The target is a RidA family protein from Actinomycetes.

Target sequence: MARITKVTNAPAPSGRYSHAIVANGLIFCAGQGSKDPDTWVEAGLDLDEDGTIVGYDIRVQARGCFRNLSSVLASAGAGLDDVVEVNVYLVDMNDFAAMNEVFAEVFPDVQPVRTTIGVAGLPGRNFIEIRAVAVAPKPGEEQR

Starting binder sequence: SREEIEEAIDATKEAIDALFYISEELQQMIEALEGSGEDPELLEAVKASKKAVVKLEKAASELLAELNALYNQ

Co-folded model of the target and the binder:
């Protein structure tokens, strides 16, 4: 079992948990929001002068989630093509169609199993969060 | 050095997170004071404080982008 706790291109864990755990040939990834590692602000937000969210672009947020997931997978020697399961959490189910378009962009050939549910809220200024499981590379078969 | 830049990056991320949580606490205070109507002078002070914290968070995010650019050449 390998525990991954430092990924420079993805948000740091906000508590006592790992970015990912590699166990039994699988990579169990922590949930990923849209925080941009370059700005440390959730992607796709429209904020007013008071910091109030006055709009958001769910496609930008979704792409941010998968960017952060890709960084976590890379630290384990894997990529998005190794993903076998995705859980999608949406604050507003009216965003489902737009999320689904991004999902198809990310997984054009690999078709992971998926569950999508509506939730009352997510940490930070996120309207989507994703959680994934991937197949770990065999020793000597790592991808970058 | 790269180590000094990396330490500054980590500190800036921590500052951004702290400023966000402070802005959320100030927003909860604003909502409570608006609901009670008890202290209009305090309400205005808390609103001004939130605005300042939001400006600081934005400035810290801009600094982080510059630090990341330096770190990556």
């Amino acid at each position: 079992m390998a525990r991954i706790t430092k990924v420079t291109n993805a948000p740091a864990p906000s508590g006592r948990y790992s970015h990912a755990i590699v166990a039994n040939g699988l990579i169990f990834c922590a949930g990923q929001g849209s925080k941009d590692p370059d700005t440390w602000v959730e992607a796709g937000l429209d904020l007013d002068e008071d910091g109030t969210i006055v709009g958001y672009d769910i496609r930008v947020q979704a792409r941010g989630c998968f960017r952060n997931l890709s960084s976590v997978l890379a630290s384990a020697g894997a990529g998005l093509d190794d993903v076998v399961e995705v859980n999608v959490y949406l604050v507003d189910m009216n965003d489902f169609a737009a999320m689904n378009e991004v999902f198809a962009e990310v997984f054009p050939d690999v078709q992971p199993v998926r569950t999508t549910i509506g939730v009352a809220g997510l940490p930070g200024r996120n309207f989507i969060e994703i959680r994934a499981v991937a197949v770990a590379p065999k020793p000597g078969e790592e991808q970058r | 050095s790269r180590e000094e830049i990396e330490e500054a990056i980590d500190a800036t991320k921590e500052a951004i997170d702290a400023l966000f949580y402070i802005s959320e606490e100030l927003q909860q205070m604003i909502e409570a004071l608006e609901g009670s109507g008890e202290d209009p002078e305090l309400l205005e002070a808390v609103k001004a404080s939130k605005k300042a914290v939001v400006k600081l968070e934005k400035a810290a995010s801009e600094l982080l982008a510059e630090l990341n650019a330096l770190y990556n050449q």

Every structure and binding effect described here was computed, and none was measured.

The first variant carried the binder mutations K13→E/K50→Y/L64→Y and was predicted to bind far worse than the start. E13 still lay against the target's W40, and Y64 added a hydrogen bond to the backbone of target P37. But Y50 gave up lysine's bond to the backbone of target D50, while the binder's K51 lost its salt bridge to E49 and its N68 lost a bond to D38. These losses may have outweighed the gain.

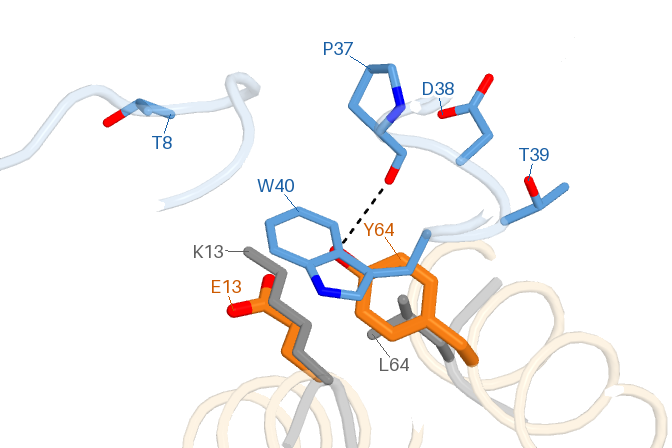
L64→Y and K13→E beside target T8, P37, D38, T39 and W40, with old side chains in gray, new ones in orange and target residues in blue. Only one of the repeated predictions is pictured each time, with dashes for its possible hydrogen bonds; the description keeps to bonds found in a majority of the models.

I16→Q, on its own, fell far behind the start in the prediction. The isoleucine, on the binder's first helix, had rested against target W40, and with glutamine the model could no longer place the binder reliably. A polar amide is probably a poor substitute for a hydrocarbon side chain against that indole ring.

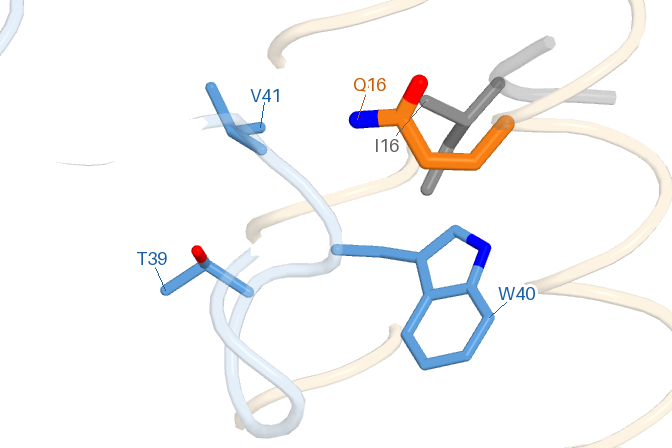
I16→Q with target T39, W40 and V41.

The calculation strongly disfavored K13→Q/I16→P/N68→A, and found no dependable binding position. The mutations altered both of the side chains that lay against target W40 and removed the amide that bonded to the backbone of D38. Proline also tends to break helices, though its share of the damage could not be separated out.

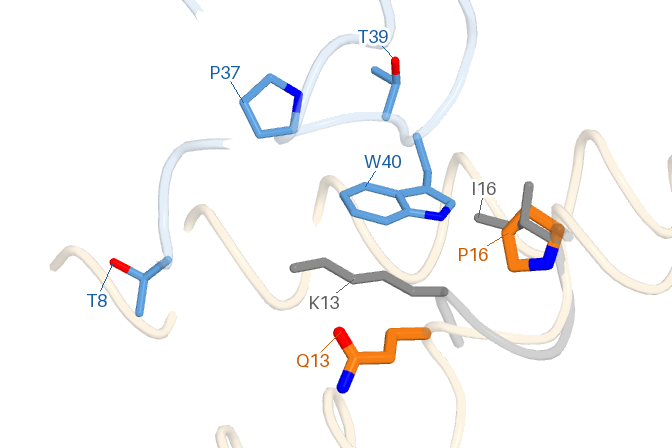
K13→Q and I16→P, laid onto the earlier design's pose, with target T8, P37, T39 and W40.

K51→R/V54→F/L64→S came out ahead in the prediction and became the running best. On the second helix, R51 formed a salt bridge with target D50 in place of lysine's with E49, and F54 extended valine's contact with D50 and G51 to L47 and E49. S64 traded leucine's nonpolar contacts for a hydrogen bond to the backbone of target D38. The binder's K50 also picked up a bond to T52. Any of these could have helped.

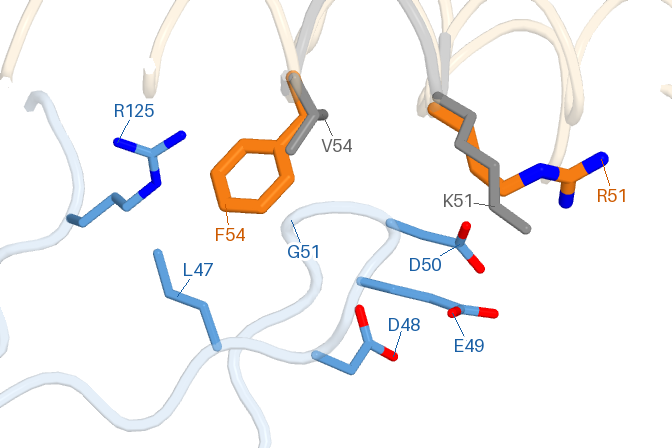
V54→F and K51→R with target L47 through G51 and R125.

Added to that design, K13→R was predicted to bind better and was carried forward as the running best. Arginine kept lysine's contact with target W40 and added a hydrogen bond to the backbone of P37. Its longer side chain, tipped with hydrogen bond donors, seems suited to lying along the ring while reaching a carbonyl beyond it.

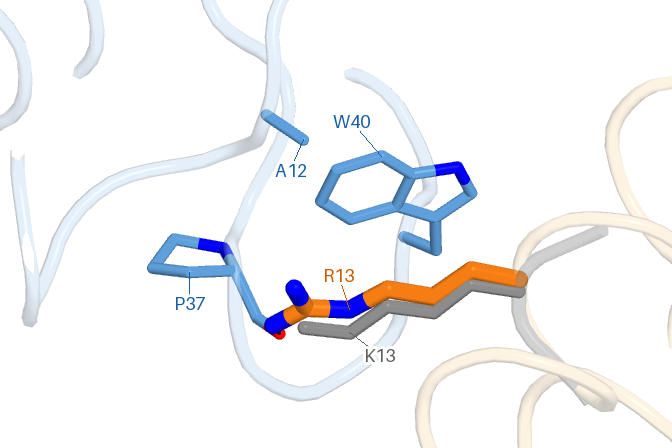
K13→R with target A12, P37 and W40.

R13→E/F54→Y/S64→D was less likely to bind than the running best, by the model. E13 stayed against target W40 and bonded to it through its own backbone, but lost the link to P37. Y54 touched the same residues as phenylalanine. D64 lost serine's bond to target D38 and only grazed that loop, perhaps because one acidic residue was being brought toward another.

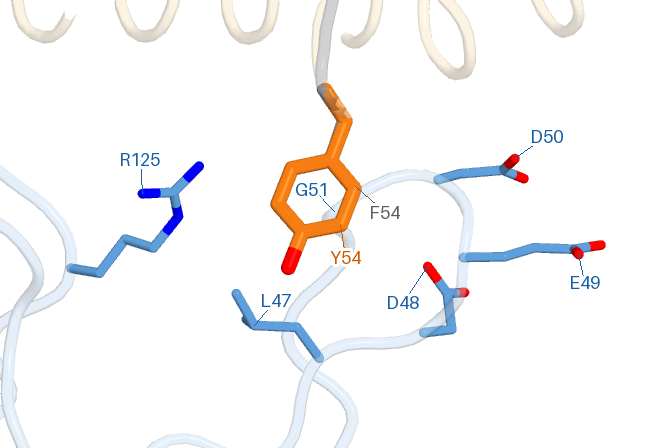
F54→Y with target L47 through G51 and R125.

With K50→Y/R51→Q/F54→Q, predicted binding was much worse. Y50 and Q51 scarcely reached target D50, and both the bond to T52 and the salt bridge were gone. Q54 bonded to the backbone of target G51 but covered less of the loop than phenylalanine. Stripping positive charge from a surface facing the acidic E49 and D50 was a plausible cause.

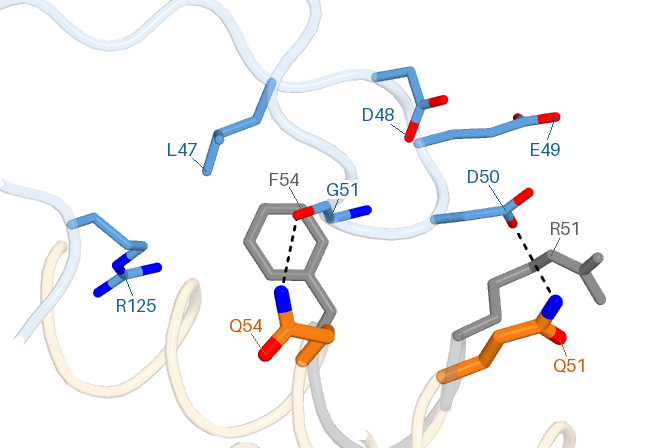
F54→Q and R51→Q with target L47 through G51 and R125.

R13→K/F20→L/E57→Q came out about level in the prediction, so the running best stood. K13 kept its contact with target W40 but not the bond to P37. L20 only brushed V41 and R125, where phenylalanine had rested on G124 and R125, and Q57 lost the salt bridge to R125. The binder's S61 gained contact with T39, but the contacts do not explain why so many losses cost so little.

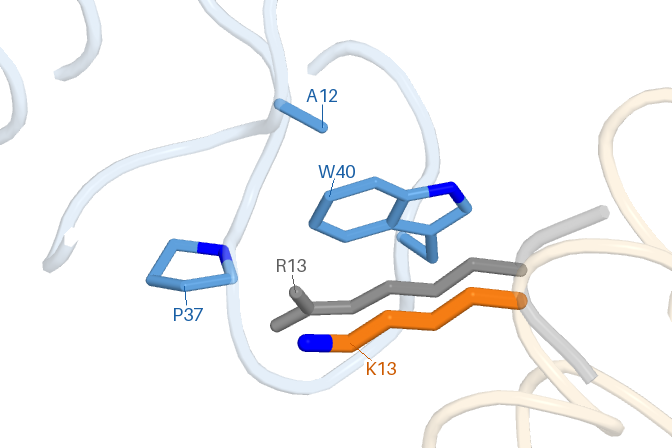
R13→K with target A12, P37 and W40.

The variant R13→F/F20→V/F54→Y was heavily disfavored by the calculation. F13 lay against target W40 but had no side-chain donor for P37, and V20 reached R125 but not G124. Y54 kept the contacts of phenylalanine, while the binder's unchanged R51 lost its salt bridge to D50. The weakening was spread over both helices, with no single culprit.

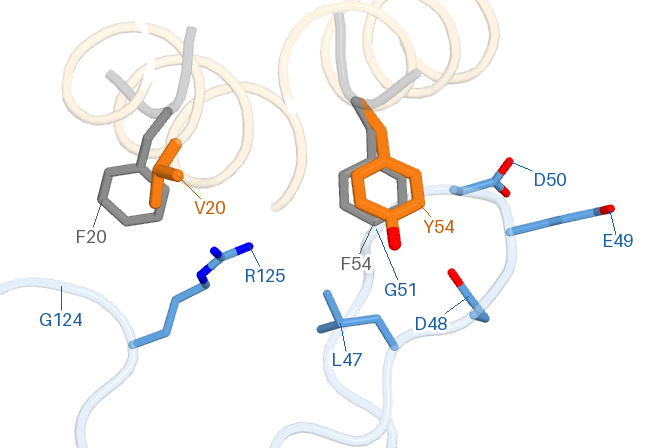
F54→Y and F20→V with target L47 through G51, G124 and R125.

R13→F/S61→L/S64→Y was also predicted to bind far worse, and its placement on the target was uncertain. The original side chains had been hydrogen bonded to the backbone of target P37, T39 and D38, respectively. Bulky replacements may have crowded this loop as well as removing those bonds.

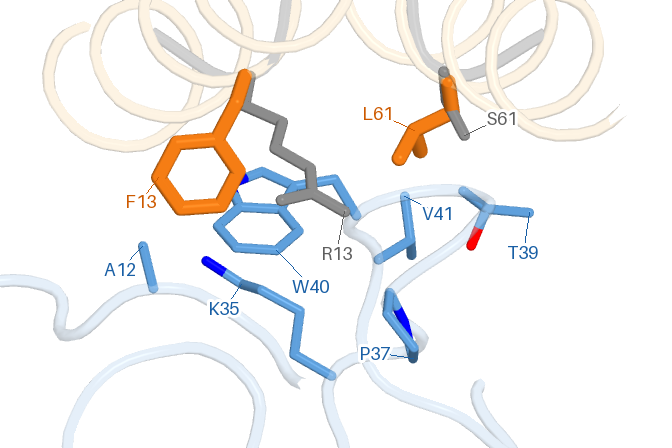
R13→F and S61→L, laid onto the earlier design's pose, with target A12, K35, P37, T39, W40 and V41.

In the prediction, K50→A/R51→I/E57→D came out behind the running best. A50 was too short to keep the bond to target T52, and I51 touched E49 and D50 without pairing with their charges. D57 kept its negative charge but hardly reached target R125, probably because aspartate is a carbon shorter than glutamate.

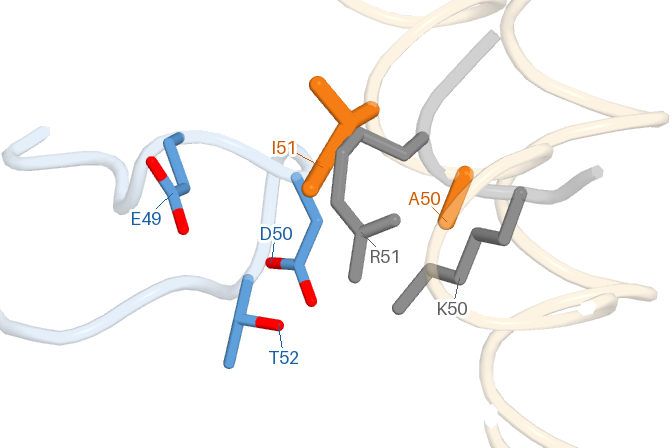
R51→I and K50→A with target E49, D50 and T52.

By the model, F20→E/R51→K/S61→N was less likely to bind. K51 preserved the salt bridge to target D50, and N61 preserved the bond to the backbone of T39. E20 made new salt bridges with target K35 and R125, but it gave up the ring's contact with G124 and sat near the like-charged E42. Repulsion and the cost of shedding water may have cancelled the new attractions.

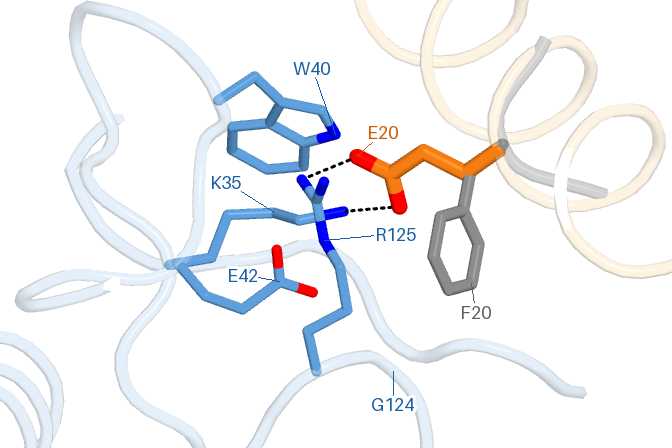
F20→E with target K35, W40, E42, G124 and R125.

D17→N/E57→D/S61→A was predicted to bind much worse. N17 still hydrogen bonded to target K35 and W40, but the salt bridge to K35 went with the charge. D57 had no stable partner, and A61 had no hydroxyl for the backbone of target T39. Each mutation was chemically modest, yet together they thinned the polar contacts of both helices.

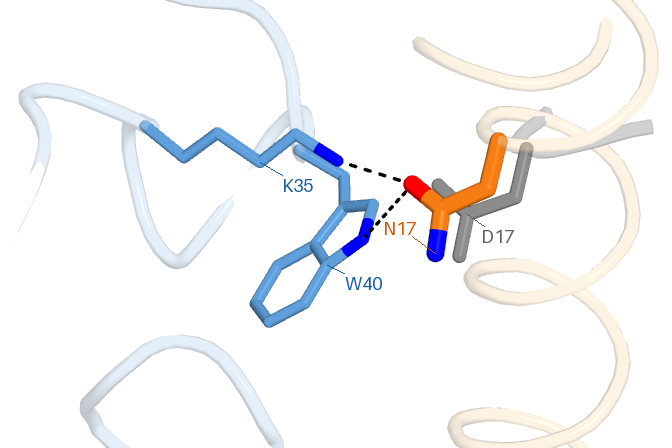
D17→N with target K35 and W40.

The calculation favored Y21→E/I22→E/F54→V, which became the running best. Binder positions 21 and 22 had no lasting contact with the target before or after, and the restored V54 touched only D50 and G51. The binder's K50 moved its bond from T52 back to the backbone of D50, and S64 gained contact with T39. These contacts do not readily explain the gain, but the ring at 54 was evidently dispensable in this combination.

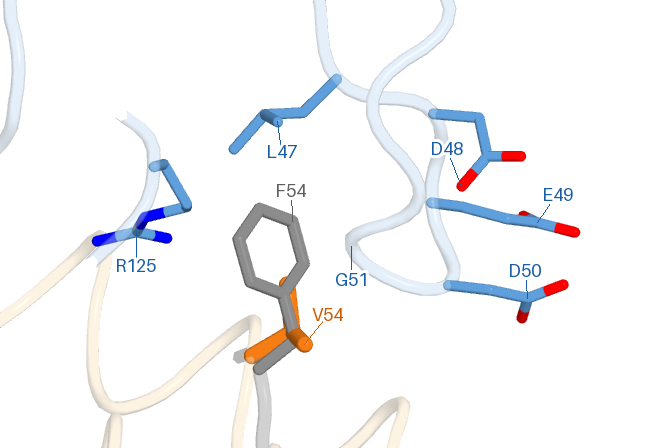
F54→V with target L47 through G51 and R125.

E57→P alone came out far behind this new running best in the prediction. The salt bridge to target R125 disappeared, and the binder's F20 shifted from G124 toward V41. Since an earlier variant with Q57 had lost the same bridge at little predicted cost, proline's distortion of the second helix probably mattered too.

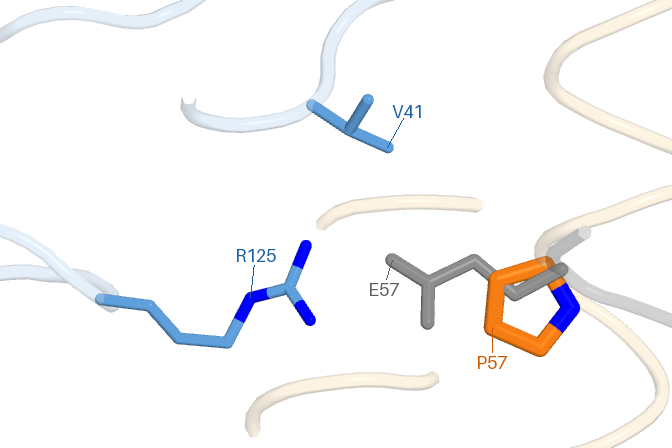
E57→P with target V41 and R125.

R13→K/R51→L/E57→N was far less likely to bind, by the model, which settled on no trustworthy arrangement. In the running best, R13 bonded to the backbone of target T8 as well as P37, R51 paired with D50, and E57 paired with R125. Disturbing these separate anchors together may have left too little to orient the binder.

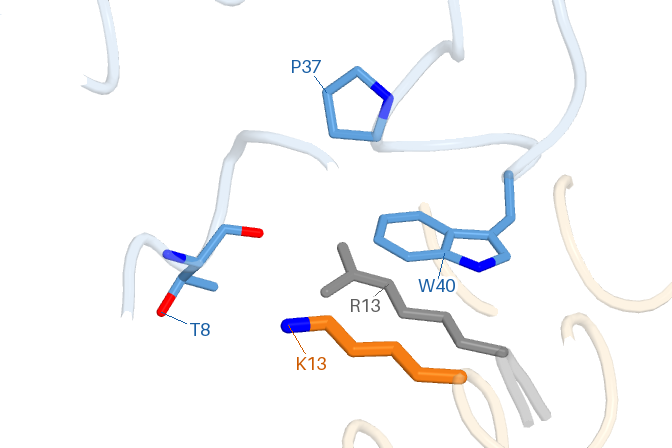
R13→K, laid onto the earlier design's pose, with target T8, P37 and W40.

For R13→W/V54→N/A65→Y, predicted binding was far worse, again without a reliable placement. The mutations removed arginine's reach to target T8 and P37 and put an amide where valine had met D50 and G51. A65 had been close enough to target D38 for their backbones to hydrogen bond, so there may have been little room for tyrosine.

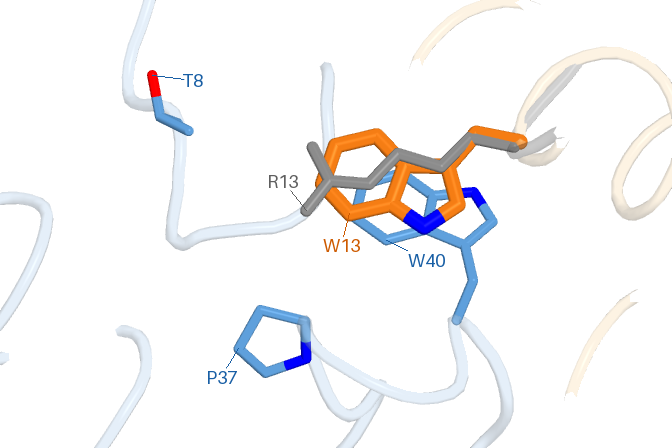
R13→W, laid onto the earlier design's pose, with target T8, P37 and W40.

R13→Y/F20→I/S61→A was strongly disfavored by the calculation. Y13 kept the contact with target W40 and a bond to P37, but not the bond to T8. I20 touched R125 without reaching G124, and A61 rested against T39 without bonding to it. The binder stayed in place, which suggests that several small losses added up.

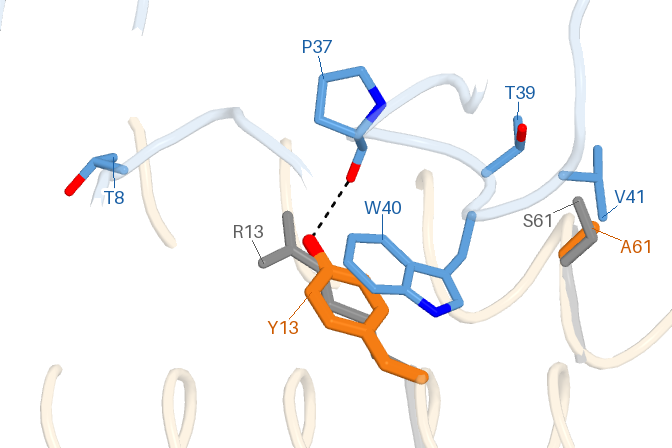
R13→Y and S61→A with target T8, P37, T39, W40 and V41.

V54→H/E57→Q/S61→T was predicted to bind worse than the running best. H54 spread across the target loop from L47 to G51 and bonded to the backbone of D48. However, Q57 lost the salt bridge to R125, T61 touched T39 and V41 without serine's hydrogen bond, and the binder's F20 left G124. The wider contact at 54 apparently did not make up for these losses.

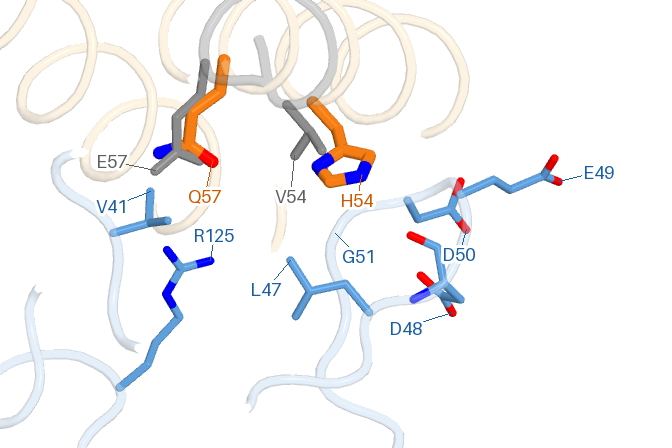
V54→H and E57→Q with target V41, L47 through G51 and R125.

The best design overall was therefore the one produced by Y21→E/I22→E/F54→V. It differed from the start by K13→R/Y21→E/I22→E/K51→R/L64→S, was predicted to bind far better, and had a confidently modelled interface.

Final binder sequence: SREEIEEAIDATREAIDALFEESEELQQMIEALEGSGEDPELLEAVKASKRAVVKLEKAASELSAELNALYNQ

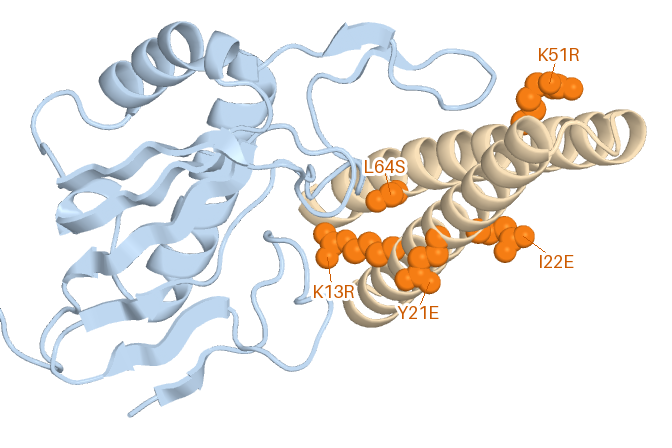
The final complex, with the target in pale blue, the binder in pale orange and side chains that differ from the start as orange spheres.

Against this target, the predictions favored a binder that surrounds W40 and hydrogen bonds to the loop backbone beside it. On the first helix, that meant arginine at 13, nonpolar isoleucine at 16, and aspartate at 17 to meet the target's K35 and W40. On the second, it meant small serines at 61 and 64, alanine at 65 and asparagine at 68, all close to target D38 or T39.

The favored design also faced the acidic loop around target D50 with K50 and R51, with valine sufficient at 54. It met target R125 with F20 and E57, although one variant replaced both with little predicted change.

The calculation disfavored glutamine at 16 and proline at 57 on their own. It also disfavored combinations that put aromatic residues at 13, placed bulky ones at 64 or 65, removed the positive charges at 50 and 51, or shortened 57 to aspartate. Those lessons are less certain, because the mutations came in groups and only K13→R was shown to improve predicted binding by itself.